Client: What is the target, and where does the binder sit?

Consultant: It is a carrier domain-containing protein from Pseudomonadota. The site spans helices and loops, mixing hydrophobic patches with acidic side chains. The 89-residue minibinder meets it mainly through its second helix.

Client: Here is the target sequence: MTTLDHVKSLLGEVLQLGPRAETLTADTPLLGSLPEFDSMAVATVIAGLEDRFDIVIEDDDLSVEVFETVGSLCALVDDKLHEAA

And the starting binder: NRFIERFAEEQLAEAERGYEIVAAMPPPPSELQRKARFVRRIFLAAYLSVVLAIEKDPELTPEEKERLIKEYKKIFGEAAERLVRELLQ

Predicted starting complex, target first:
């Protein structure tokens, strides 16, 4: 599975999207656009990304830009995977 | 700006509800620091929502945006650390 496939799966789980999870794309906006993507959900998604990808995400890694879209979130994950390698 | 003020208050309240959920969970014996980290992230996420709203406000000057972003960073940061101290005792 790609980074995108894993991130979509996690978002579907945390946000309880059901079939809507399949409609997510790299361009799907997140912060400020999905009402389900609230402060608790964001924290849960970040913890889930750390667990699923076996990476560490620091608070300094997080910004409005990182949470702009599903794709920008995938880019963060890919960056952290390169650091861990 | 009354919209930004109201929205920031709503985000702060949302983050505080998240804290209550985490604090009510029975902690695993060794994981109190993980709860603290999670709480800090809840407040960071709420703060970032406010930053987005400030950045998108067409009636704010760049100088006003910078001032408000710094102000709310302090407000959310201090709220997070106060509650983390309570969590950690």
């Amino acid at each position: 599975m790609t980074t995108l496939d894993h991130v979509k799966s996690l978002l579907g789980e945390v946000l309880q999207l059901g079939p809507r999870a399949e409609t997510l794309t790299a361009d799907t906006p997140l912060l400020g656009s999905l009402p389900e993507f609230d402060s608790m959900a964001v924290a849960t998604v970040i913890a889930g990304l750390e667990d699923r990808f076996d990476i560490v995400i620091e608070d300094d890694d997080l910004s409005v830009e990182v949470f702009e879209t599903v794709g920008s979130l995938c880019a963060l994950v890919d960056d952290k995977l390169h650091e861990a390698a | 700006n009354r919209f930004i003020e109201r929205f920031a208050e709503e985000q702060l309240a949302e983050a505080e509800r998240g804290y209550e959920i985490v604090a009510a969970m029975p902690p695993p014996p060794s994981e109190l620091q993980r709860k603290a980290r999670f709480v800090r992230r809840i407040f960071l996420a709420a703060y970032l929502s406010v930053v987005l709203a400030i950045e998108k406000d067409p009636e704010l000057t760049p100088e006003e945006k910078e001032r408000l972003i710094k102000e709310y960073k302090k407000i959310f940061g201090e709220a997070a650390e106060r509650l983390v101290r309570e969590l950690l005792q």

Consultant: All structures and binding changes here are computed, reflecting a model's assessment of each variant's interface rather than measurements.

Client: Would R40G make the binder better?

Consultant: Probably not; predicted binding looks unchanged. Arg40, in helix 2, only grazes the target's Asp59, and glycine makes no lasting contact, so there seems little to lose. Arg40 stays.

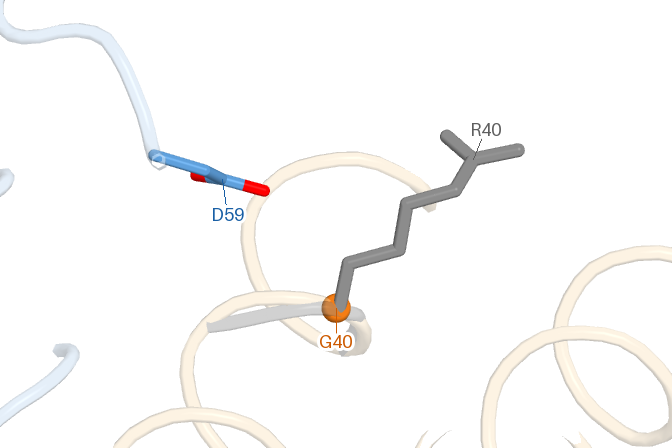
R40G near target Asp59, with the old side chain gray, the new one orange and target residues blue. In every panel, a dashed line is a polar contact in that particular model; a bond that most other predictions lack is treated as absent in the text.

Client: How does E14G fare against the best design so far?

Consultant: It is predicted to fare better and is kept. Glu14, in helix 1, hydrogen-bonds to the target's Ser39 but presses against its negatively charged Asp38. Glycine merely brushes Ser39. Relieving the repulsion between two acids plausibly outweighs the lost hydrogen bonds.

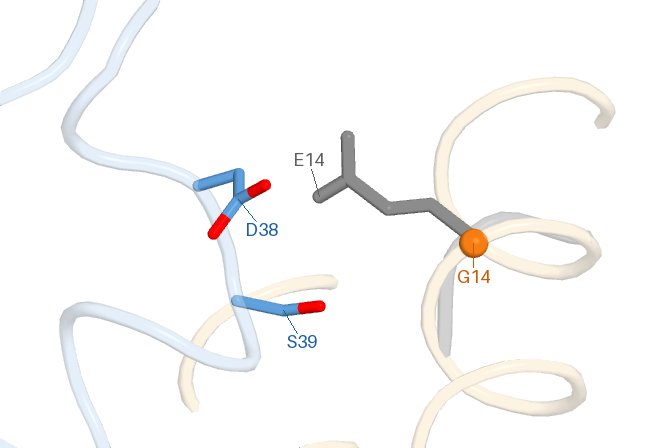
E14G beside target Asp38 and Ser39.

Client: What does G18H do to binding?

Consultant: It weakens predicted binding and is dropped. Gly18, in helix 1, hardly reaches the target's Met40; histidine rests against it and hydrogen-bonds to neighboring Ser39. However, binder Leu48 loses target Leu62, suggesting that the added bulk shifts the fit.

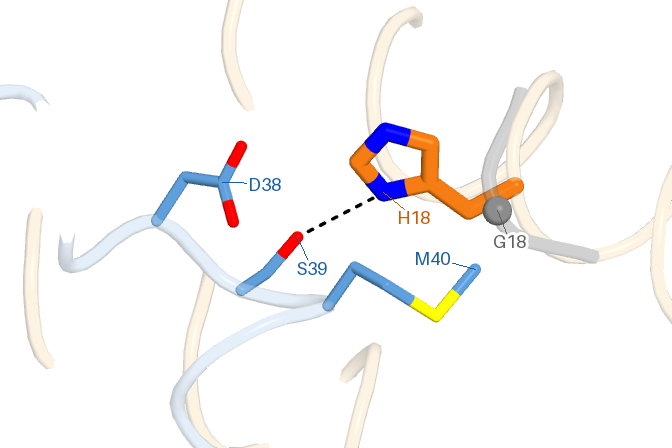
G18H with target Asp38, Ser39 and Met40.

Client: Would I42S improve the binder?

Consultant: Probably not; the prediction looks worse. Ile42, in helix 2, lies against the target's Ser39 and Met40. Small, polar serine keeps only Ser39, and binder Phe38, Leu48 and Leu52 each lose some packing. Ile42 may help seat the whole helix, and it stays.

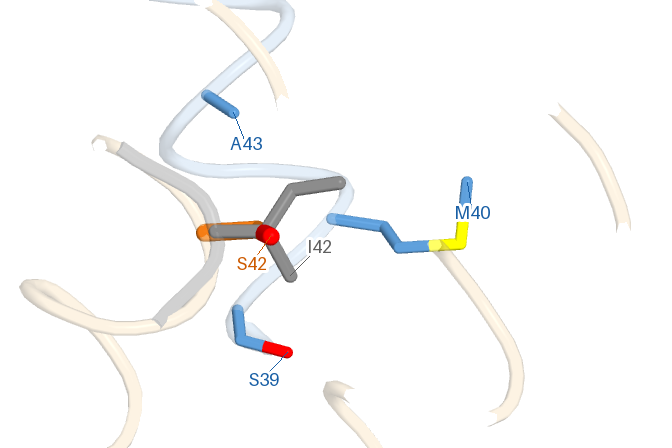
I42S with target Ser39, Met40 and Ala43.

Client: How does I42Y compare with the best design so far?

Consultant: It fares far worse in the model. Tyrosine keeps the target's Met40 but trades Ser39 for Ala43. Binder Ala46 gains a backbone hydrogen bond to Ser39, while binder Phe38 and Leu48 lose target Met40 and Leu62, respectively. The ring seems too large to replace isoleucine.

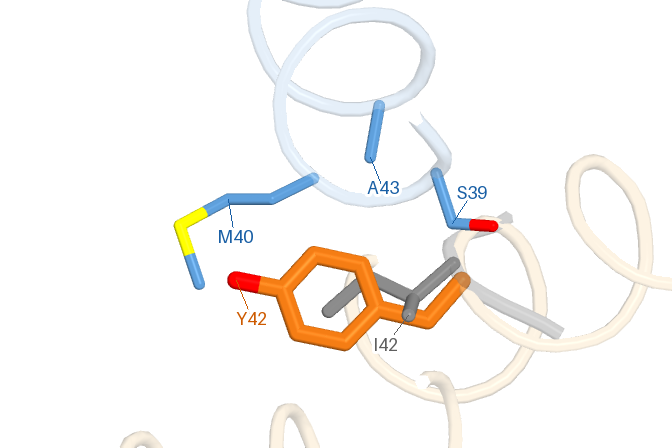
I42Y with target Ser39, Met40 and Ala43.

Client: What does A45V do?

Consultant: It is expected to weaken binding, so Ala45 stays. This helix 2 alanine nestles against the target's Ser39 and Val42. Valine also reaches target Phe67, but binder Arg41 loses target Ala43. Even modest bulk may wedge the surfaces apart here.

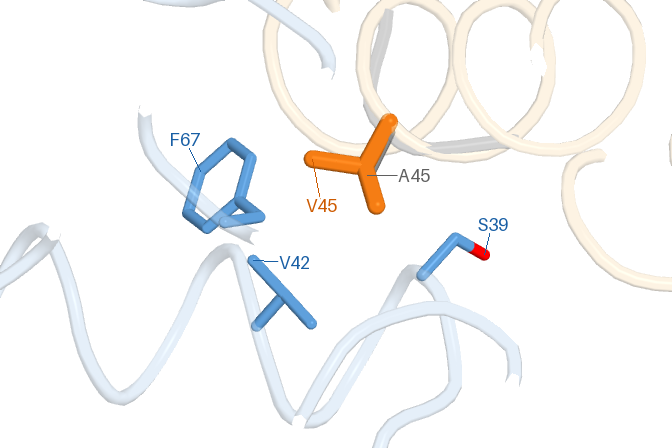
A45V among target Ser39, Val42 and Phe67.

Client: Would A46Y make it better?

Consultant: Probably not; predicted binding looks far worse. Ala46, in helix 2, just skims the target's Ser39, whereas tyrosine leans on Ser39 and Met40. Binder Ser49 gains a hydrogen bond to Ser39, but binder Phe38, Arg41 and Leu48 all lose packing. Crowding is the likely cause, and alanine remains.

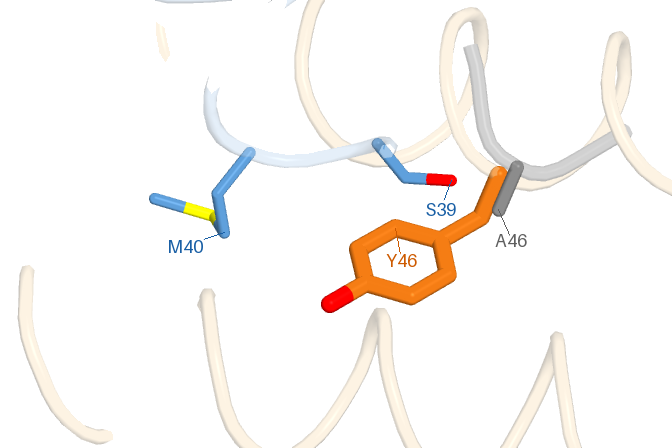
A46Y beside target Ser39 and Met40.

Client: How does the step combining R37L and F38I fare?

Consultant: About equally, by prediction, and neither is kept. In helix 2, Arg37 gives up a salt bridge to target Glu50 and a hydrogen bond to the backbone of target Ile57. Phe38 covers the target's Met40, Ala43, Thr44 and Ala47. The new leucine and isoleucine only graze target Asp59 and Ala43, respectively. Binder Val22 gains Met40 while binder Leu48 loses target Leu62; the contacts don't explain why so much loss is tolerated.

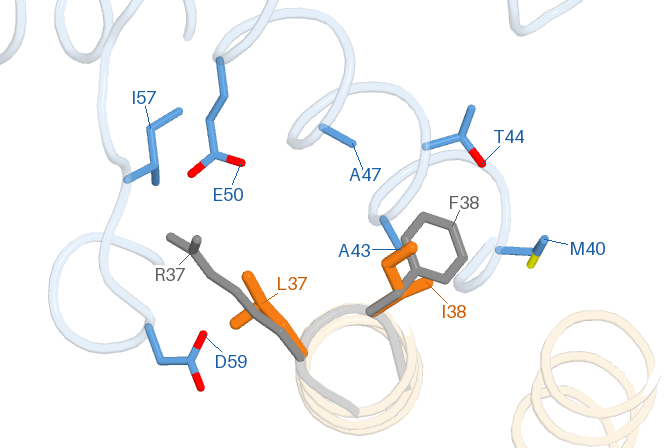
R37L and F38I with target Met40, Ala43, Thr44, Ala47, Glu50, Ile57 and Asp59.

Client: What do F38M and I42L together do to binding?

Consultant: They weaken it in the model and are dropped. Methionine retains the target's Ala43 and Thr44 but loses Met40 and Ala47. Leucine keeps target Met40 and swaps Ser39 for Ala43. Both are hydrophobic, so shape probably matters, though neither substitution can be blamed alone.

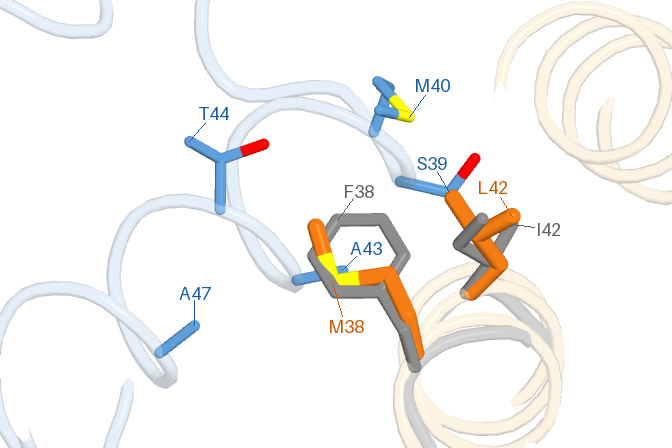
F38M and I42L with target Ser39, Met40, Ala43, Thr44 and Ala47.

Client: Would F38V alone help?

Consultant: Probably not; the prediction is worse, so Phe38 stays. Valine scarcely reaches the target's Ala43, giving up the patch the ring covers. That probably costs binding, although isoleucine loses the same contacts without a clear penalty when paired with R37L.

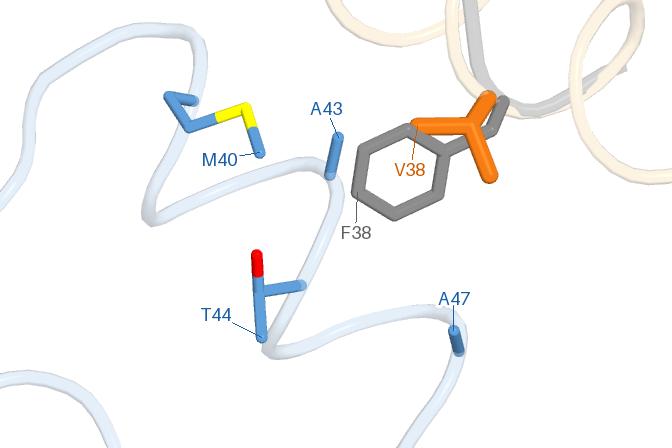
F38V facing target Met40, Ala43, Thr44 and Ala47.

Client: How does F38N with R41F compare?

Consultant: It is predicted to fare far worse and is discarded. Arg41, in helix 2, forms salt bridges with the target's Glu50 and Asp59 and hydrogen-bonds to its Ile57 backbone. Phenylalanine lies against target Ala43, Ile46, Asp59 and Leu62 but cannot make those polar links. Asn38 also surrenders the original ring's packing, so either loss could contribute.

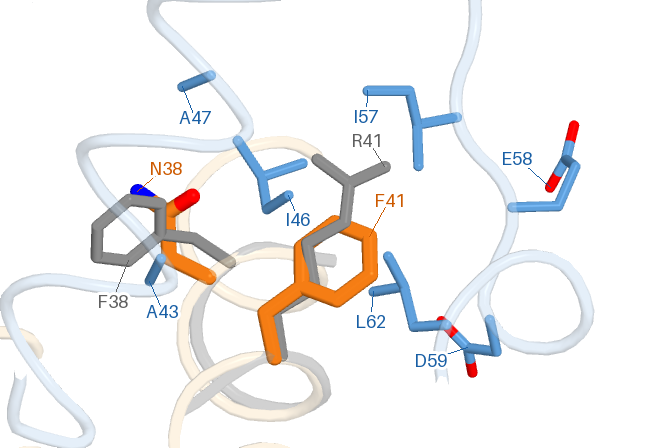
F38N and R41F with target Ala43, Ile46, Ala47, Ile57, Asp59 and Leu62.

Client: What does R37L with A46T do?

Consultant: It greatly weakens predicted binding, and neither is kept. Leu37 again lacks arginine's polar links, while Thr46 presses on the target's Ser39. Binder Arg41 loses its salt bridge to target Asp59, and binder Phe38 and Leu48 lose some packing. Crowding at position 46 would fit the tyrosine result, but this step doesn't isolate it.

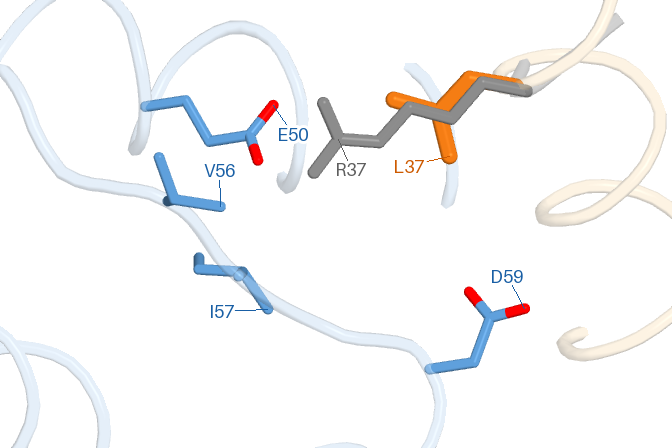
R37L near target Glu50, Val56, Ile57 and Asp59.

Client: Would P28R with L44K make the binder better?

Consultant: Probably, yes; the prediction improves and both carry forward. Binder position 28, in a loop, has no stable target contact before or after. In helix 2, Leu44 rests on the target's Asp59 and Leu62, and lysine keeps Leu62. Added positive charge may suit this acidic target, but the contacts don't single out either substitution.

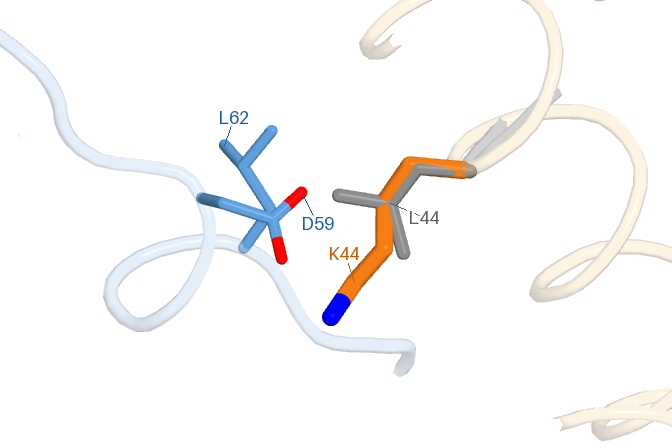
L44K beside target Asp59 and Leu62.

Client: How does S49L fare against the best design so far?

Consultant: It fares better in the model and is kept. Ser49, in helix 2, only brushes the target's Leu31. Leucine settles against target Leu31 and Asp38, and binder Ile21 gains target Met40. The larger hydrophobic side chain probably fills available space beside the target's loop.

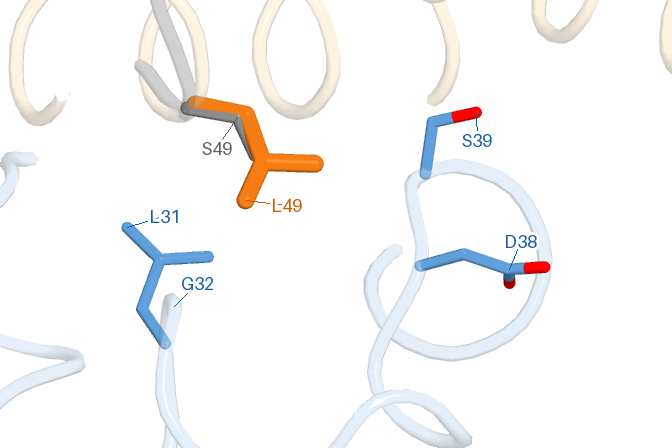
S49L with target Leu31, Gly32, Asp38 and Ser39.

Client: What does I42F do to binding?

Consultant: It is predicted to weaken it sharply, so Ile42 stays. Like tyrosine, phenylalanine trades the target's Ser39 for Ala43. Binder Phe38 loses target Met40 and Thr44, and binder Lys44 loses the hydrogen bond it now makes to the target's Asp59 backbone. A ring here apparently displaces its neighbors, even without a hydroxyl.

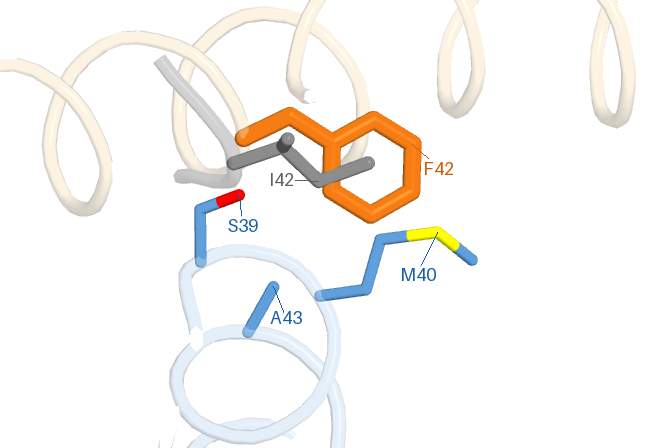
I42F with target Ser39, Met40 and Ala43.

Client: Would K44L improve the design?

Consultant: Probably not; predicted binding looks unchanged, and Lys44 stays. Both side chains touch the target's Leu62, and leucine replaces the hydrogen bond to target Asp59 with packing. Lysine thus seems dispensable here, leaving the earlier paired gain unexplained.

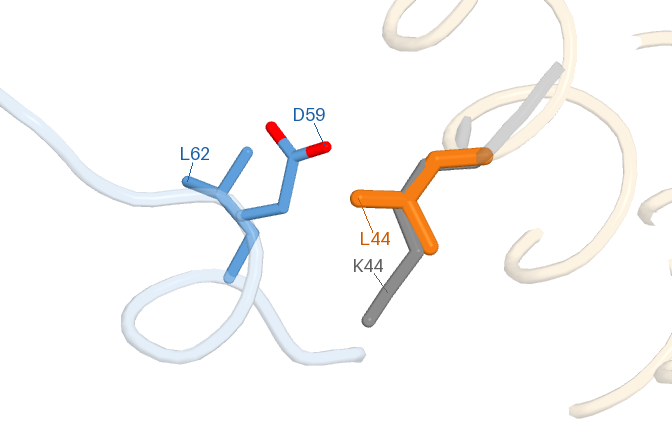
K44L beside target Asp59 and Leu62.

Client: Which design is best overall?

Consultant: The one carrying E14G, P28R, L44K and S49L. It is predicted to bind far better than the start, with a confidently modelled interface: NRFIERFAEEQLAGAERGYEIVAAMPPRPSELQRKARFVRRIFKAAYLLVVLAIEKDPELTPEEKERLIKEYKKIFGEAAERLVRELLQ

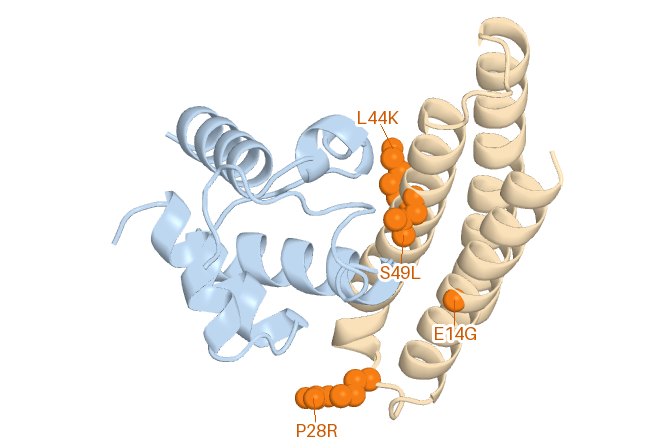
The final complex, with the target pale blue, the binder pale orange and side chains that differ from the start as orange spheres.

Client: What does this target want from a binder?

Consultant: The predictions favor a helix that pairs positive charge with closely fitted hydrophobic side chains. Binder Arg34 meets target Asp51, Arg37 meets Glu50, and Arg41 bridges Glu50 and Asp59, though no step isolates their value. Binder Phe38 and Ile42 cover the patch around target Met40. Binder Leu48, Leu49, Val51 and Leu52 cover the target's Leu31, Leu62, Val64 and Phe67, with leucine preferred over serine at 49. Binder position 44 accepts lysine or leucine.

Near the target's Ser39 and Met40, the predictions favor small binder residues: glycine at 14 and 18, alanine at 45 and 46. They disfavor an acid facing target Asp38, valine at binder position 38, serine or an aromatic ring at 42, and bulk that gains a local contact at the expense of packing along the helix.